# A minibinder against TsaB

The target was tRNA (adenosine(37)-N6)-threonylcarbamoyltransferase complex dimerization subunit type 1, TsaB, from a Bacillota bacterium.

Target sequence: MLILAVDTATTVASVALVEGERLVAEEVLNIPQRTHSERLLPVMARVLAGAGVEIEEVDGIAVSAGPGSFTGLRIGLGTGKGLAQALDKPLVTVPTLDALAYNYFFPGALVCPLLDAKQGYIYTALYRGEEAGLERLTDYLALTPAELTGLLAGREEPVIFSGDAIGLCGEAVAKTGARAFLVPAASRLPRASSVAFLGRRALEENPGGVPLTVEPLYVRKSAAEINLEKKESDSGGGNG

Starting binder sequence: MFESVEEALEVIEFMLDSLKDYKDIESKILKLALKGLEKSLKSRDSDPEYNRAYYKLLRVFIKFFKRIINR

Folding the sequences together gives this model.
Amino acid sequence: MLILAVDTATTVASVALVEGERLVAEEVLNIPQRTHSERLLPVMARVLAGAGVEIEEVDGIAVSAGPGSFTGLRIGLGTGKGLAQALDKPLVTVPTLDALAYNYFFPGALVCPLLDAKQGYIYTALYRGEEAGLERLTDYLALTPAELTGLLAGREEPVIFSGDAIGLCGEAVAKTGARAFLVPAASRLPRASSVAFLGRRALEENPGGVPLTVEPLYVRKSAAEINLEKKESDSGGGNG
Amino acid sequence: MFESVEEALEVIEFMLDSLKDYKDIESKILKLALKGLEKSLKSRDSDPEYNRAYYKLLRVFIKFFKRIINR
Repeated sequence: MLILAVDTATTVASVALVEGERLVAEEVLNIPQRTHSERLLPVMARVLAGAGVEIEEVDGIAVSAGPGSFTGLRIGLGTGKGLAQALDKPLVTVPTLDALAYNYFFPGALVCPLLDAKQGYIYTALYRGEEAGLERLTDYLALTPAELTGLLAGREEPVIFSGDAIGLCGEAVAKTGARAFLVPAASRLPRASSVAFLGRRALEENPGGVPLTVEPLYVRKSAAEINLEKKESDSGGGNG
Repeated sequence: MFESVEEALEVIEFMLDSLKDYKDIESKILKLALKGLEKSLKSRDSDPEYNRAYYKLLRVFIKFFKRIINR
């Protein structure tokens, strides 16, 4: 099963081809102060050409579906939908945080990917490393760095931090202390190879993939903001 | 900004016709993505939110198109 995967959820652009458990080819663009999602097609062309693979040979398309950049997600998912529709091949989506956590994990350690959500927020979820994968322990969250400190409070496992927002979360990392481990720099980037491997597993479980009407993953903001939204809804009509 | 689905479809068809003789991989990928977007636009009803999202994506595909023809 040959999977073409795309991740444009951040300013990074990544494309990968995987066949079974083999990474065939991957390109990652992360040039400073540039948004790379508009370069998606040249990257795809280079990955396919380098692998000697025609686009029609692909068995499925995997796309990072968020949370992340609104524009980047639309480009990646829209391109994936267009290709899947035109080729009559299945489309699968992979949560951005799942793929980022999958870049680097260790059995028994917690994995805490951190993405800059702008406006003082970060996207995150907490995972536990297992022998061959990850168990997600929380919802996908949009938190302040202070709220992240609370999420990690009372945890005694080693914590592996990744993503582009580690620097925004200095207090949470400092409070984790000697148990905190930062992934190597290359593993902090969104990787289409991780999208492809997780997408392949998802297609094995659901060979038809997802409907082409699929939308980007929406991540609720902090608990206070969620509670405010609930109060507004409840006061508006008591919600029958 | 596109004002209607019909305007968007005309732009898609113009780009597809302009690329009909291009055989390189990048052009092939763009043509496939445009055909997929065209199918989606033709099957869409009156939901303004979907249409706005598709119009923004079409503007990205226009940038891809210009890149290809101006190489």

All structures and binding outcomes here are predictions of interface quality, and none was checked by experiment.

## Helix 3 near the target's Leu41 and Arg39

The first mutant, F61Y, was far more likely to bind than the starting design, by the model. On the binder's helix 3, Phe61 had only grazed the target's Thr79. Tyr61 hydrogen-bonded to that threonine and packed against the target's Leu41, while some contacts of helix 2 rearranged. Tyrosine probably suited the site because it offers a ring to a hydrophobic neighbor and a hydroxyl to a polar one. The edit was carried forward.

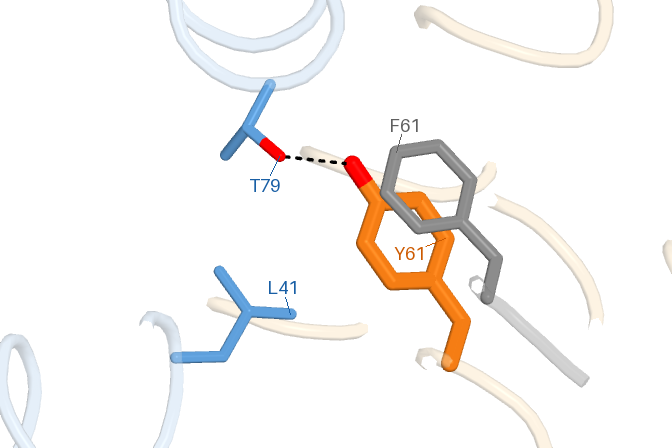
The F61Y edit beside the target's Leu41 and Thr79, with the old side chain in gray, the new one in orange and target residues in blue. These views use one predicted model apiece and draw its polar contacts as dashes; a bond that most other predictions lack is treated as absent in the text.

R67E, further along helix 3, made binding more likely again in the model. The binder's Arg67 had lain close to the target's Arg39, one positive charge beside another. Glu67 formed a salt bridge with it, and the binder's Val60 gained contact with the target's Ile75. Exchanging repulsion for attraction was the probable benefit. This mutant, carrying F61Y and R67E, became the best design so far.

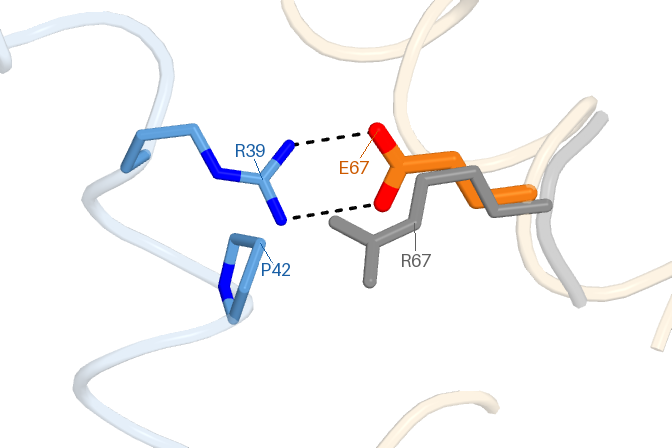
The R67E edit with the target's Arg39 and Pro42.

With E67N, the predicted likelihood of binding fell far below that of the best design so far. The binder's Asn67, shorter than glutamate and uncharged, lost the salt bridge to the target's Arg39 and found no lasting partner. Polarity alone was evidently not enough here, and Glu67 stayed.

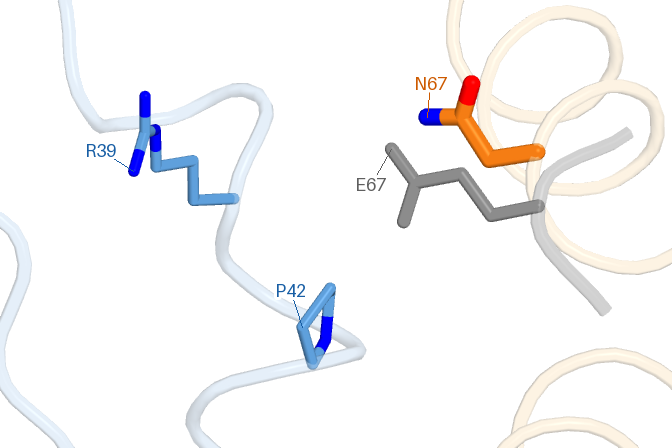
The E67N edit with the target's Arg39 and Pro42.

## Packing along helices 2 and 3

I25T left the binder about as likely to bind, by the model. Ile25 on helix 2 had rested against the target's Leu48 and Ala49, whereas Thr25 lay against Ala45 and Ala49. The binder's Ile29 also lost touch with the target's Leu41, and its Val60 with the target's Ile75. Threonine keeps isoleucine's branched shape and a methyl group, which may have been enough for this patch. The edit was not kept.

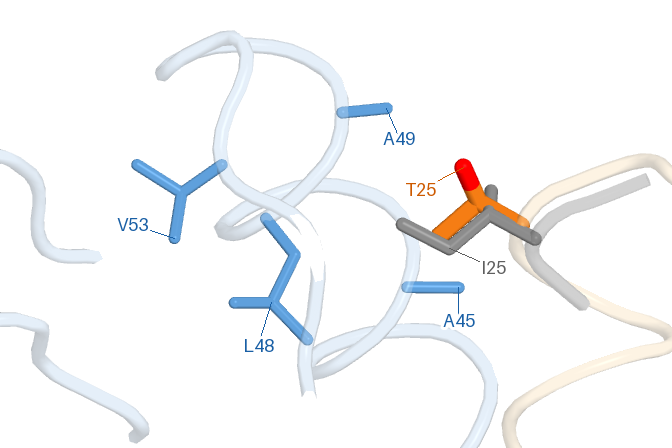
The I25T edit with the target's Ala45, Leu48, Ala49 and Val53.

The model rated A53Q about as likely to bind as the best design so far. Both Ala53 and Gln53, on helix 3, packed against the target's Arg74, and the longer amide side chain added no hydrogen bond. Elsewhere, the binder's Ile25 traded the target's Ala49 for Ala45. The site seemed to have spare room without rewarding its use, so alanine remained.

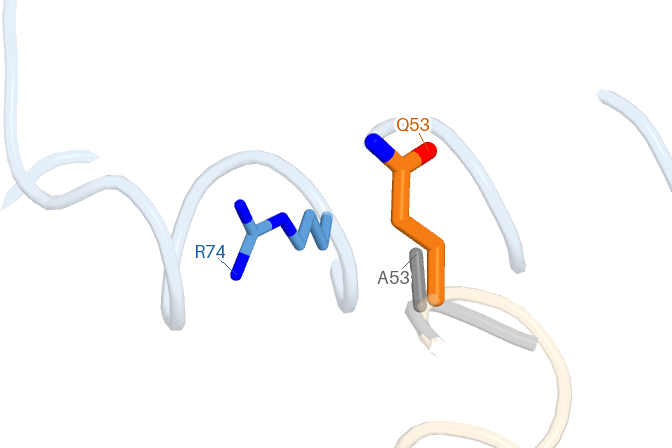
The A53Q edit beside the target's Arg74.

L57F made binding much less likely, by the model. Leu57 on helix 3 had fitted against the target's Ile75 and Gly78. Phe57 kept those neighbors and reached Arg74 too, but the binder's Val60 came away from the target's Ile75, and its Ile25 moved from Ala49 to Ala45. Similar small shifts had been harmless in other mutants, so the likelier cause was the rigid ring itself, crowding a space that suited leucine. Touching more of the target did not mean fitting it better, and Leu57 was retained.

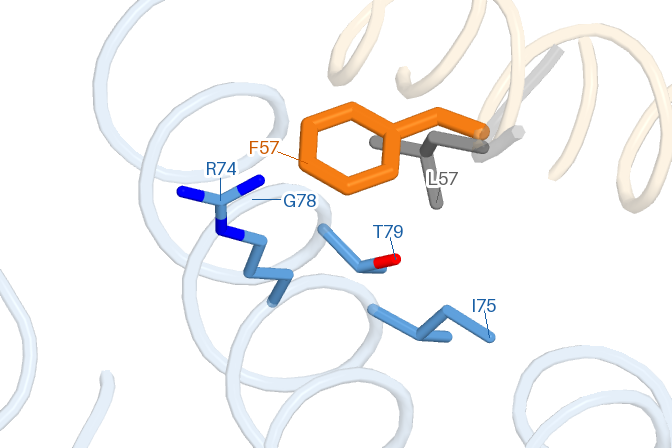
The L57F edit with the target's Arg74, Ile75, Gly78 and Thr79.

## Around the target's Pro42

The E67Y mutant came out far less likely to bind in the model. The salt bridge from the binder's Glu67 to the target's Arg39 disappeared, and Tyr67 made no stable contact in its place. An aromatic ring can stack against arginine, but this one did not. Taken with the arginine and asparagine versions, the result suggested that the position needed negative charge, and glutamate was kept.

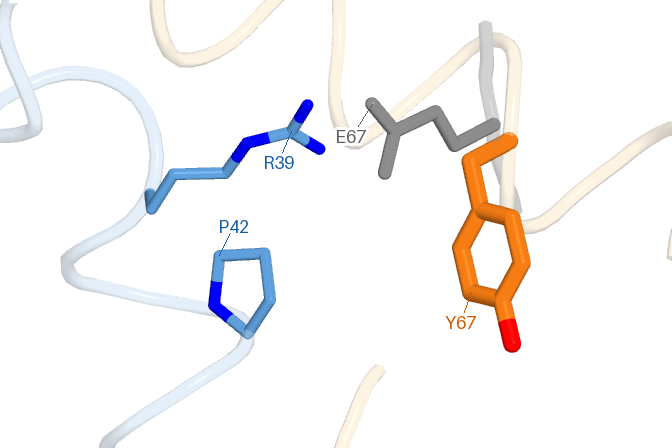
The E67Y edit with the target's Arg39 and Pro42.

For E26L, the model judged binding much less likely. Glu26 on helix 2 had packed against the target's Ala45. Leu26 lay against Leu41 and Pro42 instead, and the binder as a whole shifted on the target. The new hydrophobic contacts may have come at the expense of the fit elsewhere, although the contacts alone did not establish the cause. The edit was dropped.

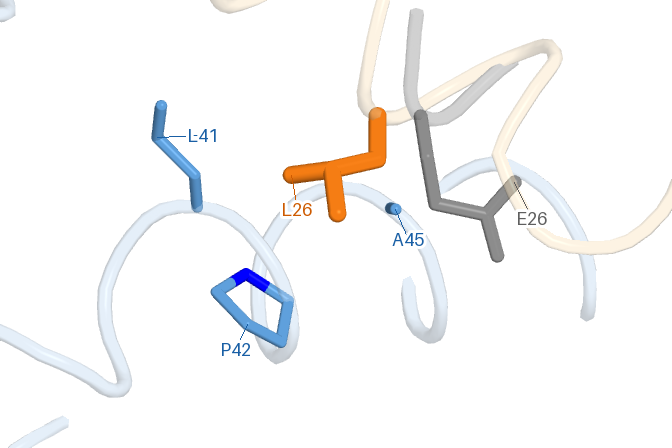
The E26L edit with the target's Leu41, Pro42 and Ala45.

## The target-facing side of helix 2

G36V sharply lowered the modelled likelihood of binding. Gly36 on helix 2 had just brushed the target's Gly82 and Gln85, and with valine there the model could no longer place the binder reliably. Glycine lets helices approach closely, so a branched side chain probably had nowhere to go. A residue with little contact could thus matter through the space it left free. Gly36 stayed.

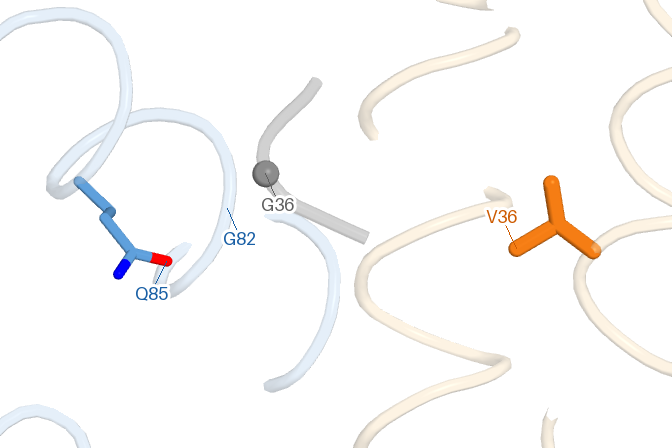
The G36V variant laid onto the earlier design's pose, with the target's Gly82 and Gln85.

One helical turn along, S40V was less likely to bind, by the model. The binder's Ser40 and its replacement Val40 both made only glancing contact with the target's Gln85, so the contacts did not explain the decline. Valine's extra bulk or its lack of a hydroxyl might have contributed. Serine was retained.

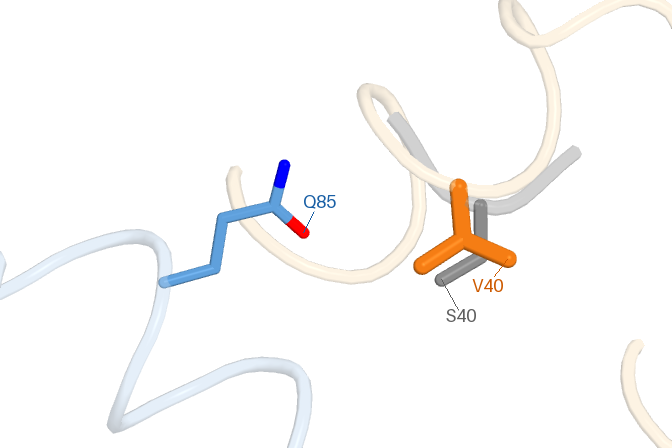
The S40V edit beside the target's Gln85.

Binding became far less likely in the model with I29T. Ile29 on helix 2 had nestled among the target's Leu41, Met44, Ala45 and Leu48, and the threonine mutant had no dependable predicted placement. A smaller side chain would probably underfill this hydrophobic patch and bury a hydroxyl without a partner. The same substitution had been tolerated at binder position 25, which suggested that position 29 was the more central anchor. Ile29 was kept.

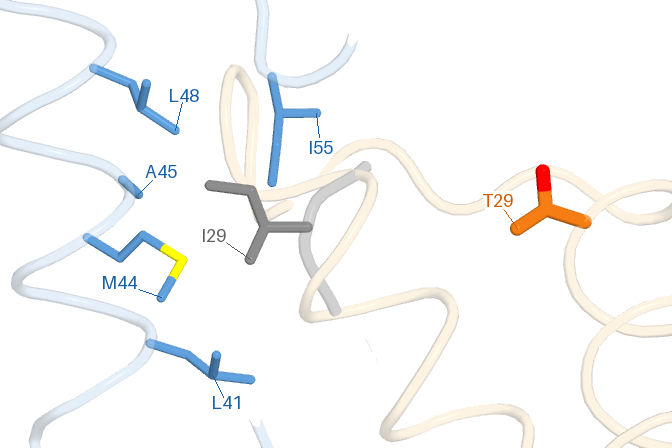
The I29T variant laid onto the earlier design's pose, with the target's Leu41, Met44, Ala45, Leu48 and Ile55.

## Near the target's Arg74, Ile75 and Gln85

E49D made binding neither clearly more nor less likely, by the model. Neither Glu49 nor Asp49, on helix 3, held a persistent contact with the target. Shortening the side chain while preserving its charge apparently left the interface undisturbed, and the edit was not adopted.

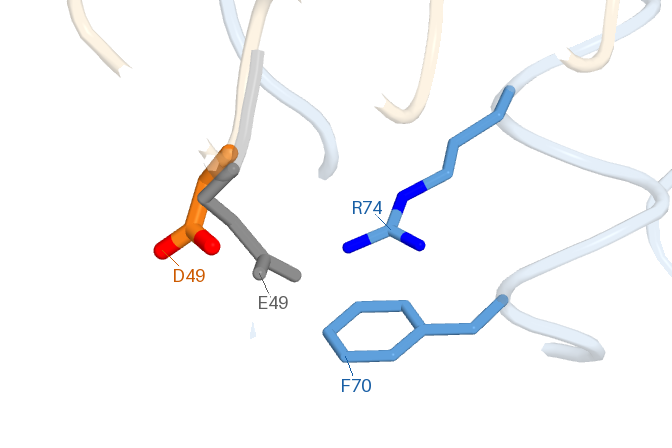
The E49D edit with the target's Phe70 and Arg74.

After K39R, the predicted chance of binding was about the same. On the binder's helix 2, arginine packed against the target's Gln85 just as Lys39 had. The binder's Lys56 picked up the target's Thr71, and its Ile25 exchanged Ala49 for Ala45. One long, positive side chain seemed to serve as well as the other, so lysine remained.

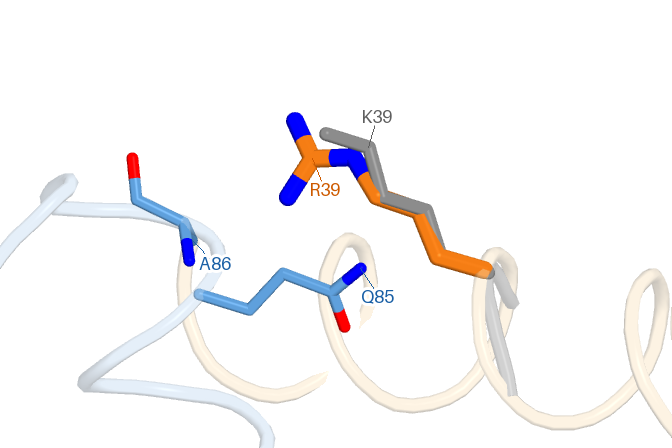
The K39R edit with the target's Gln85 and Ala86.

K56P was, by the model, roughly as likely to bind as the best design so far. Lys56 on helix 3 had had no regular partner, while Pro56 packed against the target's Thr71 and Ile75. The binder's Lys63 added packing against the target's Glu38, and its Ile29 lost the target's Leu41. Proline tends to strain a helix, which could have offset the new packing, or that packing may simply have been worth little. The edit was not carried forward.

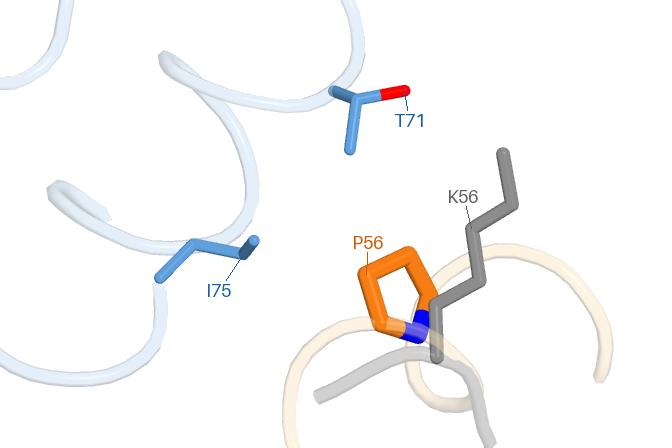
The K56P edit with the target's Thr71 and Ile75.

The model saw no real change in the likelihood of binding for K39H. The binder's His39 took over the packing of Lys39 against the target's Gln85. Since histidine is shorter and mostly neutral, that contact seemed to need neither lysine's length nor its charge. The best design so far stayed as it was.

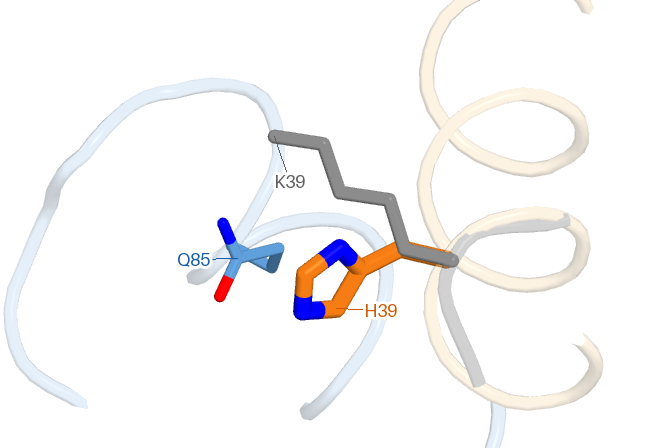
The K39H edit beside the target's Gln85.

K39Y also left binding about as likely in the model. Like the lysine it replaced, the binder's Tyr39 leaned on the target's Gln85, though the binder's Val60 lost contact with the target's Ile75. Tolerance of lysine, arginine, histidine and tyrosine alike pointed to a roomy site with little chemical preference. Lys39 was left in place.

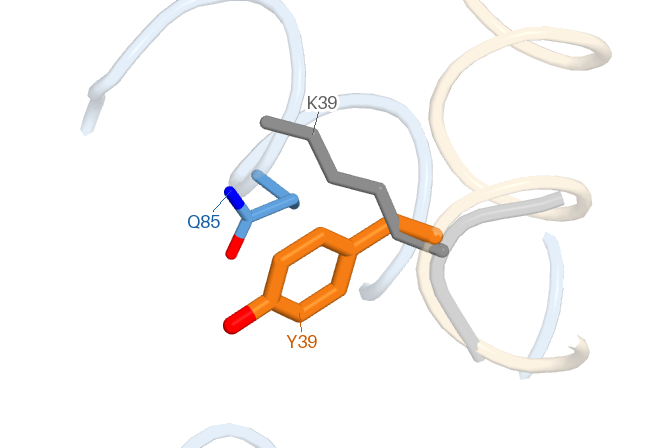
The K39Y edit beside the target's Gln85.

With K56H, the modelled prospect of binding held about level. The binder's His56 reached the target's Thr71 and Ile75, where Lys56 had made no consistent contact. Histidine gained the same partners as proline without the same backbone restriction, which favored the reading that packing here was worth little. The edit was not kept.

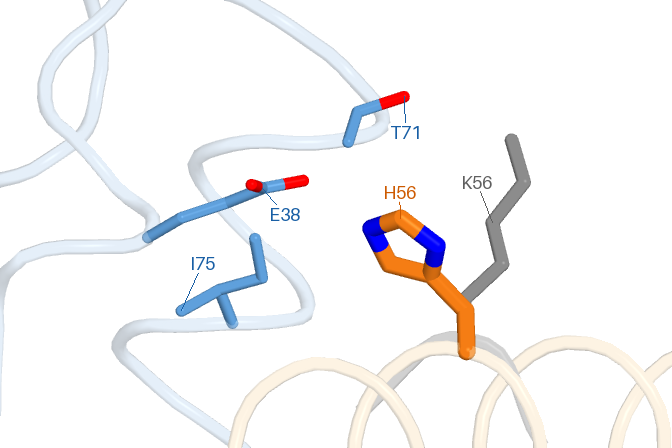
The K56H edit with the target's Glu38, Thr71 and Ile75.

L57A was much less likely to bind, by the model. The binder's Leu57 had covered the target's Ile75 and Gly78, but Ala57 scarcely reached Ile75 and probably left a gap. Since phenylalanine had also fared badly, the site appeared to call for a hydrophobic side chain of about leucine's size and shape. Leu57 stayed.

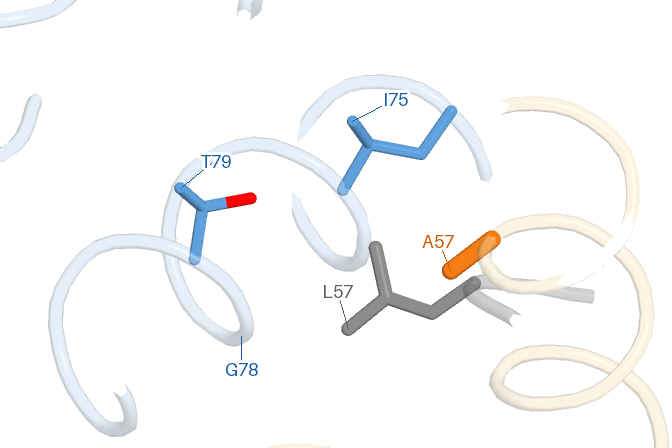
The L57A edit with the target's Ile75, Gly78 and Thr79.

## The interface as a whole

The best design overall carried F61Y and R67E. By the model, it was far more likely to bind than the starting design, and its interface was predicted with confidence.

Final binder sequence: MFESVEEALEVIEFMLDSLKDYKDIESKILKLALKGLEKSLKSRDSDPEYNRAYYKLLRVYIKFFKEIINR

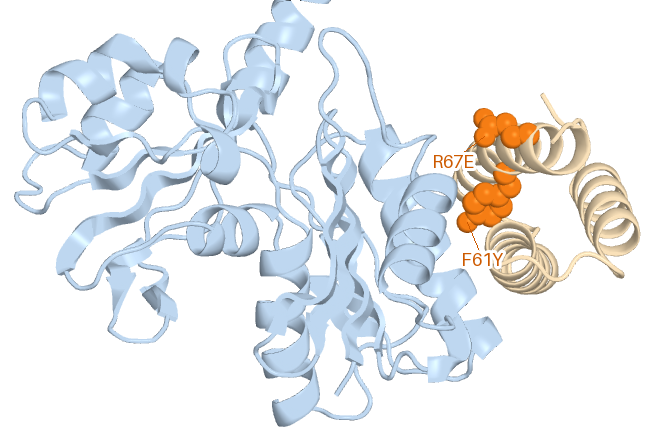
The whole final complex, with the target in pale blue, the binder in pale orange and the side chains that differ from the start as orange spheres.

The predictions favored a closely fitted hydrophobic center. On the binder, that meant isoleucine at 29 against the target's Leu41, Met44, Ala45 and Leu48, leucine at 57 against Ile75 and Gly78, and glycine at 36 leaving room by Gly82 and Gln85. They also favored polar groups with specific partners: tyrosine at 61 to hydrogen-bond with the target's Thr79 while packing on Leu41, and glutamate at 67 to pair with the target's Arg39.

Other binder residues contributed to the modelled interface but were never edited, so their importance was untested. Leu32 packed against the target's Ile55, Ala86 and Leu87, Val60 against Glu38 and Ile75, and Phe64 against Leu41 and Pro42. The binder's Lys28 formed salt bridges with the target's Glu54 and Glu56, its Lys63 did so with Glu38, and its Tyr50 hydrogen-bonded to Glu215.

Binder positions 25, 39, 49, 53 and 56 accepted the substitutions tried, without predicted gain. The predictions argued against a smaller, polar residue at 29, a much larger or smaller one at 57, valine at 36 or 40, leucine at 26, and a positive or neutral side chain at 67.